The target is a rubrerythrin diiron-binding domain-containing protein from Eubacteriales.

Target sequence: MYPYITNKTQKLNNVKLSNAKLVMSEEEPTIQDMIIDAIKDEEHDFKYYSALSDAITDPTDAETVKSMSLDEYKHKRLLEEIYYALTGAMPQPVEVEIEPISNNLKEEFSNSLFKELEGVELYRELMTSFESLGVRDLFFEILTDEQSHADMLNYLIQK

Starting minibinder sequence: MTQEEKLDLFLKILFEENFGKEALEEFKKVFGPNYKLSEEFMIKIMRRTFSSERFEELKKLIFGQ

Predicted structure:
Amino acid sequence: MYPYITNKTQKLNNVKLSNAKLVMSEEEPTIQDMIIDAIKDEEHDFKYYSALSDAITDPTDAETVKSMSLDEYKHKRLLEEIYYALTGAMPQPVEVEIEPISNNLKEEFSNSLFKELEGVELYRELMTSFESLGVRDLFFEILTDEQSHADMLNYLIQK
Amino acid sequence: MTQEEKLDLFLKILFEENFGKEALEEFKKVFGPNYKLSEEFMIKIMRRTFSSERFEELKKLIFGQ
Repeated sequence: MYPYITNKTQKLNNVKLSNAKLVMSEEEPTIQDMIIDAIKDEEHDFKYYSALSDAITDPTDAETVKSMSLDEYKHKRLLEEIYYALTGAMPQPVEVEIEPISNNLKEEFSNSLFKELEGVELYRELMTSFESLGVRDLFFEILTDEQSHADMLNYLIQK
Repeated sequence: MTQEEKLDLFLKILFEENFGKEALEEFKKVFGPNYKLSEEFMIKIMRRTFSSERFEELKKLIFGQ
């Protein structure tokens, strides 16, 4: 039960990684590297879902995908706040380009669905790497949004 | 207010209070000036984004509810 999610960015003081993750930096990506990659992916998905929504003719379906785009923007900003709390610095701005939306919207929905499911796994992994309950609550919000997006995309595929 | 005026106010408040002033300009570059959302979707986003107290204030301010 999360009655205290209301101030999600306000209490990011004292962010701590597990000690095992801090020492495993030689050949594996650091948690900071994983967060940077996640920020890049969320920026991509923000732009991608914006473009995808423009290709959808049913207005309710377009609004659903627009809402997903707003969620991805939220995720990017939350990850940037976590990165700042962890490192003391803002990440460098990312510039991402998306591929044009194809004429095969069901294929676009299907590819996006599986990307969202990969996101659920990533954010579950990231969540386990932190001791701070505030940080863990944020990753839980992100991963449940990603699962909801996969459900929405599956609906769009089956229409 | 017109639906377009409601949307403009919604976006302004949403972005300035949650993402910073520059975020709205970044958003507009991606979606463009023809971005549309129904009142139903704006309310859903507000409910999950703002505290219960702020949500009720904004619902009344923007939609008269």

All the structures and effects on binding described here come from computational prediction, not laboratory measurement.

As a result of F19L/F27N, predicted affinity for the target is neither gained nor lost. The binder gives up two aromatic rings, Phe19 in helix 1 for a smaller hydrophobe and Phe27 in helix 2 for a polar amide. Neither this design nor the starting one docks convincingly, so there are no reliable contacts to compare, and the starting sequence remains the baseline.

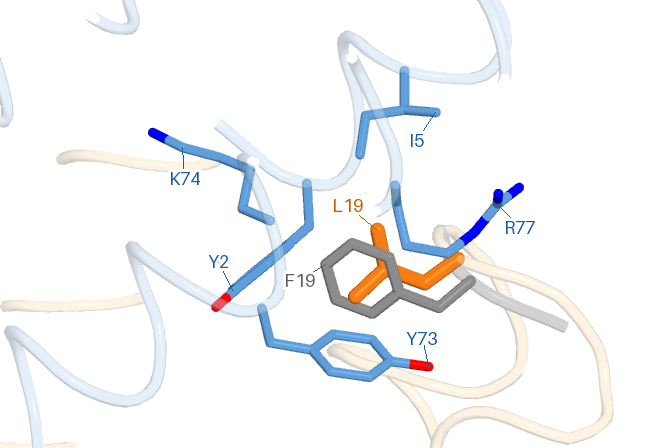
F19L is shown with target Tyr2, Ile5, Tyr73, Lys74 and Arg77, with the old side chain in gray, the new one in orange and target residues in blue. Only one of the repeated predictions is pictured each time, with dashes for its possible hydrogen bonds; the discussion ignores those that don't recur across predictions.

The F19L/E26A design is predicted to bind worse than the baseline. The same leucine now comes with the loss of a carboxylate from helix 2. That might point to a role for binder Glu26, but the placement on the target is still too uncertain to say, and neither substitution is kept.

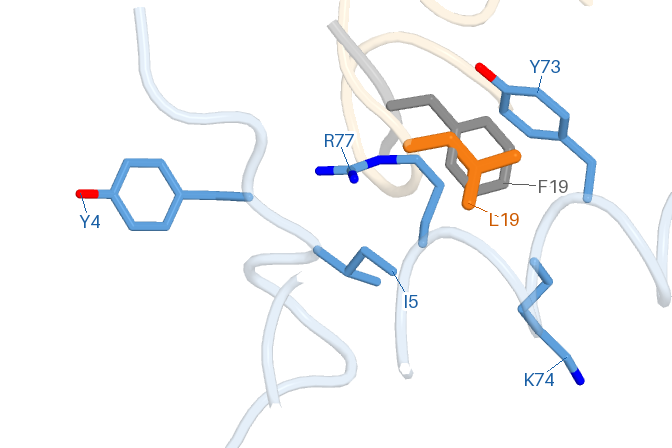
F19L is shown with target Tyr4, Ile5, Tyr73, Lys74 and Arg77.

Once K36Q/S52D is made, the modelled interaction is about as strong as in the baseline. Here we can read a contact: Gln36, in a binder loop, has a backbone hydrogen bond to target Lys66, while Asp52 in binder helix 4 finds no consistent partner. The baseline offers no dependable geometry for comparison, and it stays as it is.

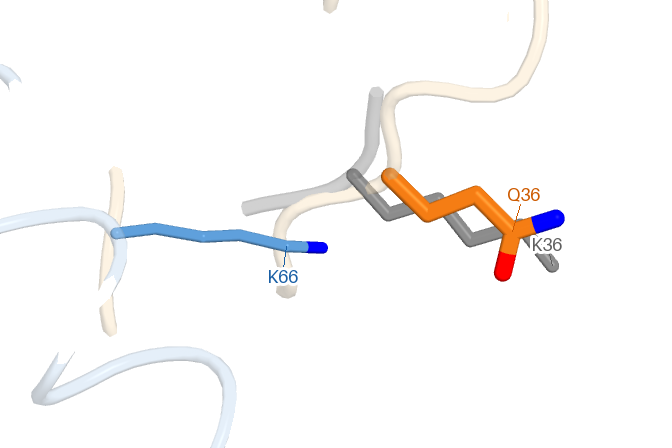
K36Q is shown beside target Lys66.

L37Y/F41Y yields a binder predicted to hold the target more loosely. It puts a bulky phenol at both loop position 37 and position 41 of helix 3. With no trustworthy docking before or after, we cannot tell whether size or polarity is responsible, or at which site. Both are dropped.

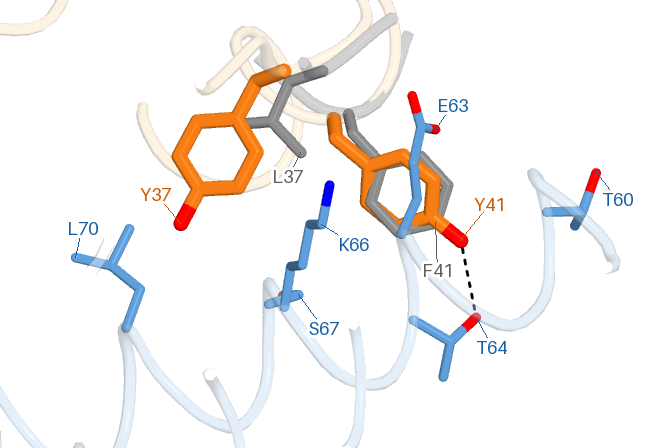
L37Y and F41Y are shown with target Thr60, Glu63, Thr64, Lys66, Ser67 and Leu70.

With L14Y/F41M, predicted affinity rises sharply, and this design becomes the baseline. The binder now settles into a defined position, with its Tyr14 in helix 1 against target Leu70 and its Met41 against target Glu63 and Ser67. A flexible methionine may follow that helical surface better than a rigid ring does, while tyrosine offers the leucine a broad face. The two arrive together, so this comparison cannot divide the credit.

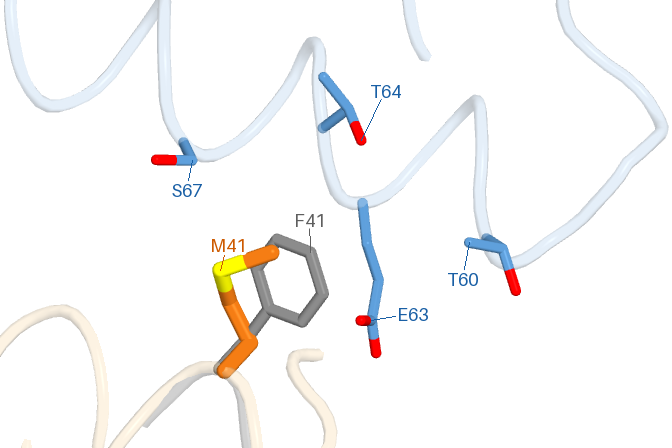
F41M is shown with target Thr60, Glu63, Thr64 and Ser67.

Set against this baseline, E17A is computed to bind worse and is discarded. Glu17 in binder helix 1 only grazes target Thr6, and the alanine likewise skims target Asn7 and Lys8. The larger changes are elsewhere. Binder Phe19 loses its backbone hydrogen bond to target Arg77, binder Ala23 leaves target Tyr73, and binder Phe27 shifts from target Phe46 to Tyr73. The cost seems to be an indirect rearrangement, which a new hydrogen bond from binder Asn18 to target Lys8 does not offset.

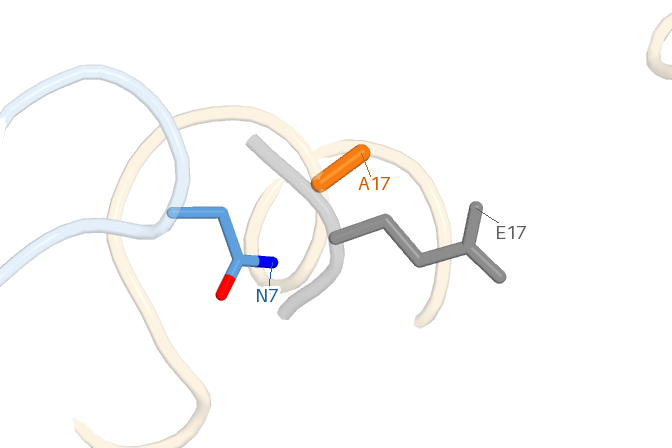
E17A is shown near target Asn7, with the old binder superimposed on the new pose.

Once Y14F/A23Y is made, the predicted interaction is severely undermined. Binder Phe14 still rests on target Leu70 without the hydroxyl. Tyr23 in binder helix 2 keeps the alanine's packing and backbone hydrogen bond with target Tyr73, and also reaches target Arg77. That arginine, however, loses both its backbone hydrogen bond with binder Phe19 and its salt bridge with binder Glu26. The large ring plausibly crowds it away from those partners, though the missing hydroxyl at 14 could contribute too. The baseline is unchanged.

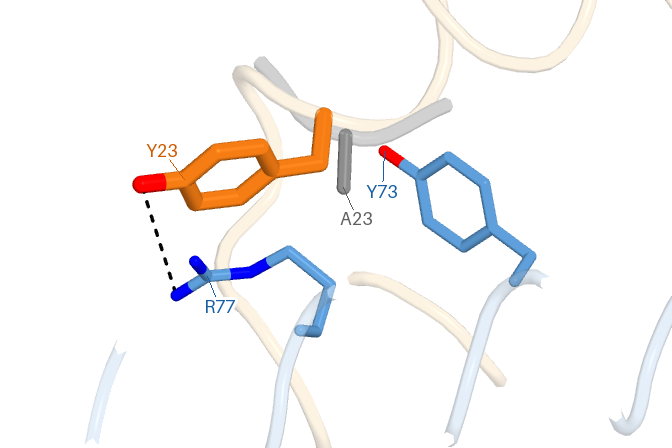
A23Y is shown with target Tyr73 and Arg77.

F31H yields a tighter binder in the prediction and is carried forward. Phe31 in binder helix 2 lies against target Phe46, Ser50 and Ser69, a patch that is part aromatic and part polar. Histidine retains the packing on Phe46 and Ser50 and hydrogen bonds to both serines, so it probably suits the patch by satisfying hydroxyls that a phenyl ring can only cover. Meanwhile binder Asn18 and Thr49 meet target Tyr4, and binder Tyr35 hydrogen bonds to the backbone of target Lys66, although binder Glu26 loses its salt bridge to target Arg77.

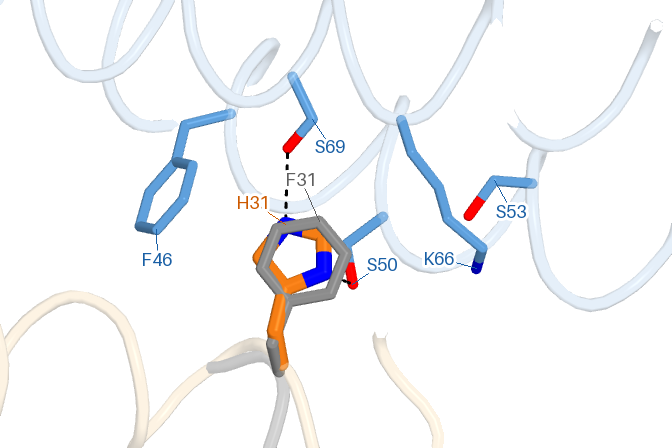
F31H is shown with target Phe46, Ser50, Ser53, Lys66 and Ser69.

As a result of N18M/G20R, a great deal of predicted affinity is lost. Asn18 in binder helix 1 sits against target Tyr4 and shares a main-chain hydrogen bond with target Ile5, whereas the methionine lies on target Lys74. In the adjoining binder loop, Gly20 only brushes Ile5, and its replacement brings a positive charge close to target Arg77. The bond from binder Phe19 to that arginine disappears, as does the contact of binder Thr49 with Tyr4. Charge repulsion and the loss of glycine's backbone freedom are both plausible causes, but neither can be separated from the change at 18. The pair is not kept.

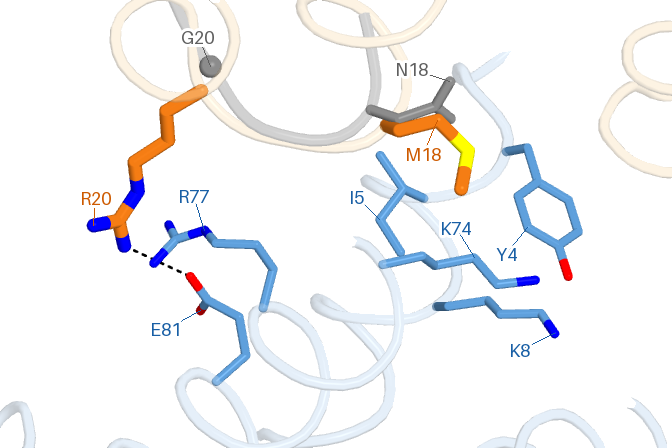
N18M and G20R are shown with target Tyr4, Ile5, Lys8, Lys74, Arg77 and Glu81.

The Y35V/R48K design is predicted to bind better than the baseline and replaces it. Val35 in the binder loop still touches target Lys66 but lacks the tyrosine's hydrogen bond, and Lys48 in binder helix 3 keeps the arginine's salt bridge to target Asp71. Binder Leu37 comes onto Lys66, while binder Phe15 and Ile45 leave target Leu70 and binder Phe19 loses its bond to target Arg77. A smaller residue may let the loop settle differently, but these contacts do not really explain the improvement.

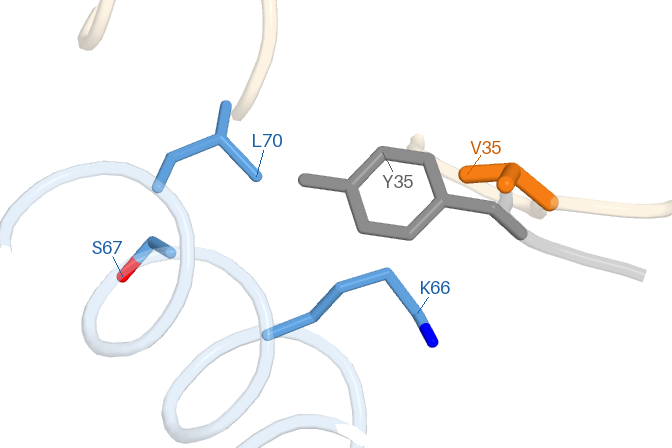
Y35V is shown with target Lys66, Ser67 and Leu70.

With K48I/T49A in helix 3, the modelled interaction is weakened, and the baseline stands. Binder Ile48 cannot pair with target Asp71 and merely skims target Lys8, while binder Ala49 gives up the threonine's marginal contact with that lysine. Binder Phe19 recovers its bond to target Arg77, but that is not enough. The lost salt bridge is the likelier cause, although the two substitutions are not tested apart.

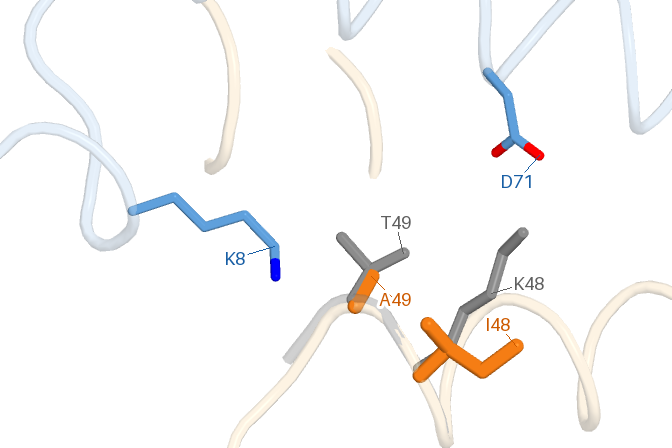
K48I and T49A are shown with target Lys8 and Asp71.

L37F gives a binder expected to grip the target more tightly, and it becomes the baseline. Either side chain at this loop position lies against target Lys66, but the ring may cover more of the lysine's aliphatic stem. Farther off, binder Phe15 returns to target Leu70, binder Phe19 regains its backbone bond to target Arg77, and binder Glu26 switches its salt bridge from target Lys76 to Arg77, suggesting better seating overall. The earlier tyrosine at 37 came with F41Y in a different background, so it says little about rings at this site.

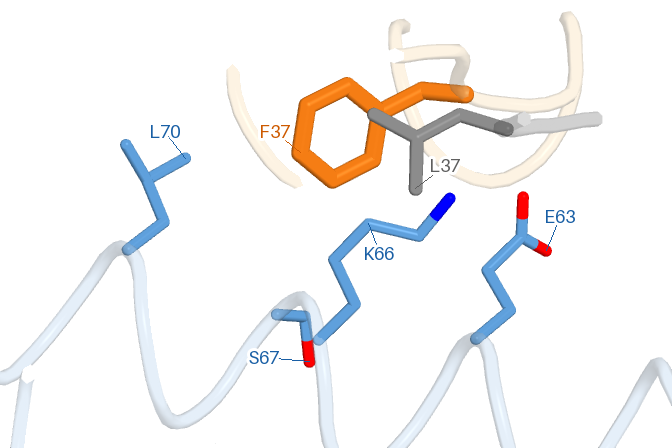
L37F is shown with target Glu63, Lys66, Ser67 and Leu70.

As a result of F19E, predicted affinity falls. Binder Phe19 lies across target Tyr73, Lys74 and Arg77. Glutamate keeps the first two contacts and the backbone hydrogen bond, but no longer packs against Arg77 and forms no salt bridge with either basic residue. Binder Phe27 also leaves Tyr73, while binder Glu26 gains a salt bridge to target Lys76. Despite its positive charge, this patch seems to prefer a broad nonpolar surface at 19, and the phenylalanine stays.

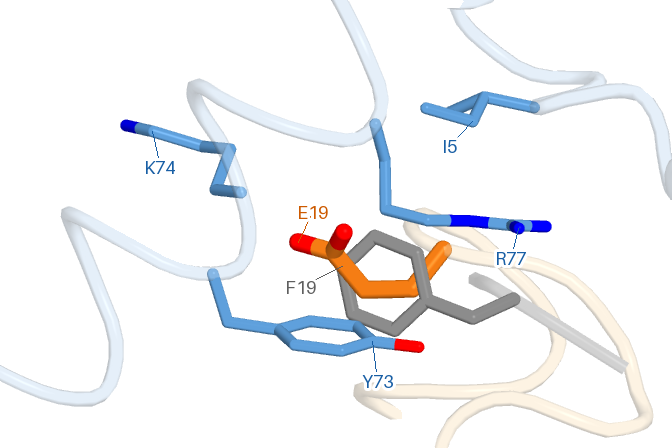
F19E is shown with target Ile5, Tyr73, Lys74 and Arg77.

The M41F design, which restores the starting residue, is computed to bind far worse than the baseline. The ring touches target Glu63 and Ser67 just as methionine does, but binder Phe27 comes off target Tyr73 and binder Lys48 moves away from the like charge of target Lys74. Those changes hardly account for so large a drop, though they suggest that the rigid ring shifts the binder. This reversal does isolate position 41, supporting a real contribution from F41M to the earlier gain. Methionine is retained.

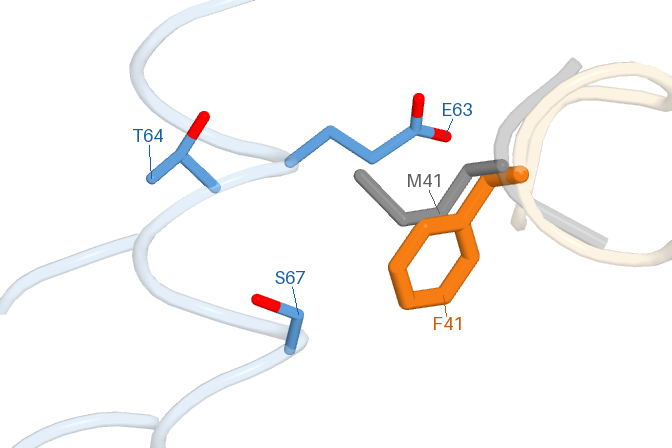
M41F is shown with target Glu63, Thr64 and Ser67.

Once K36Q is made on its own, the predicted interaction is essentially preserved. Both residues at this binder loop position make a backbone hydrogen bond to target Lys66, which presumably explains why the side chain matters little. The baseline keeps its lysine.

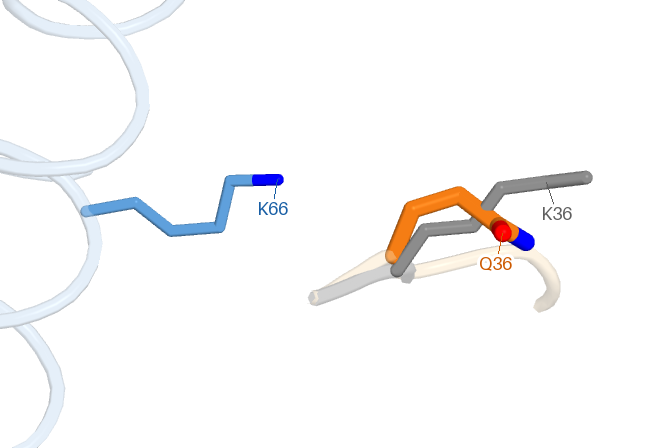
K36Q is shown beside target Lys66, with the old binder superimposed on the new pose.

S52E yields a binder predicted to be about equivalent to the baseline. Neither serine nor glutamate at this helix 4 position has a lasting contact with the target, in keeping with the aspartate tried earlier, and the substitution is not adopted.

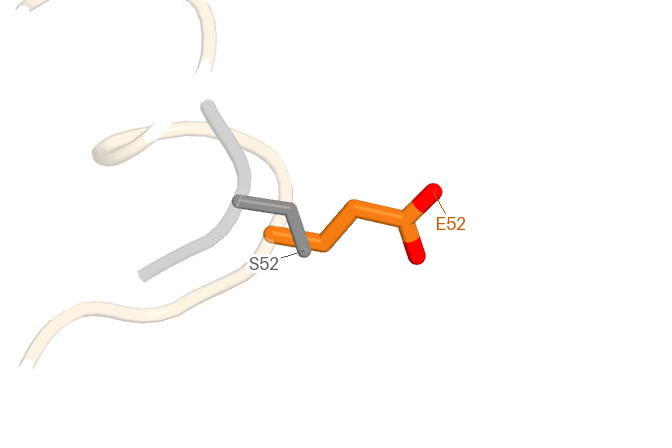
S52E is shown with no target residue near enough to be drawn.

The best design overall carries L14Y/F31H/Y35V/L37F/F41M/R48K. It is predicted to bind far better than the starting sequence, and its interface is modelled with confidence.

Final minibinder sequence: MTQEEKLDLFLKIYFEENFGKEALEEFKKVHGPNVKFSEEMMIKIMRKTFSSERFEELKKLIFGQ

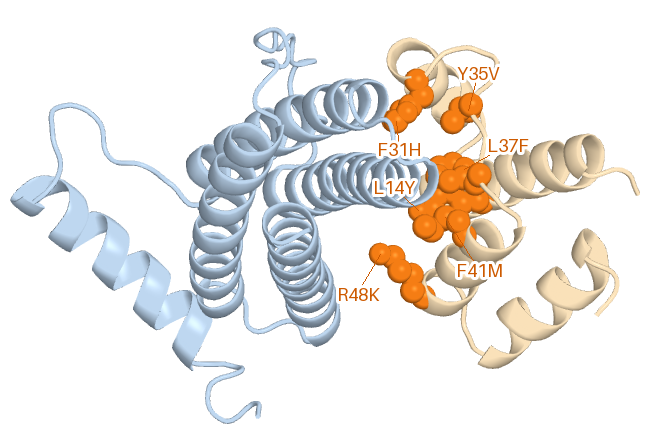
The whole final complex is shown with the target in pale blue, the binder in pale orange and the side chains that differ from the start as orange spheres.

Against this target, the predictions favor a largely aromatic surface laid over Leu70 and Tyr73. Binder Tyr14, Phe15, Phe27 and Ile45 cover the leucine, and binder Phe15, Phe19, Ala23 and Phe27 surround the tyrosine. Alongside, binder Val30 and His31 meet target Phe46, and position 31 does better with a ring that can also hydrogen bond to target Ser50 and Ser69. Phenylalanine is preferred to leucine at binder position 37, against target Lys66. The clearest single preference is for flexible methionine over phenylalanine at binder position 41, against target Glu63 and Ser67.

Around that core, the favored design pairs binder Glu26 with target Arg77 and binder Lys48 with target Asp71, and hydrogen bonds binder Ser38 to target Glu63. The benefit of binder Val35 and Lys48 is seen only as a pair, and the changes tried at 36 and 52 make little difference. The predictions argue against glutamate at binder position 19 and alanine at 17. On the less direct evidence of paired substitutions, they also discourage a bulky residue at 23, a positive charge at 20 near target Arg77, and removing the positive charge at 48.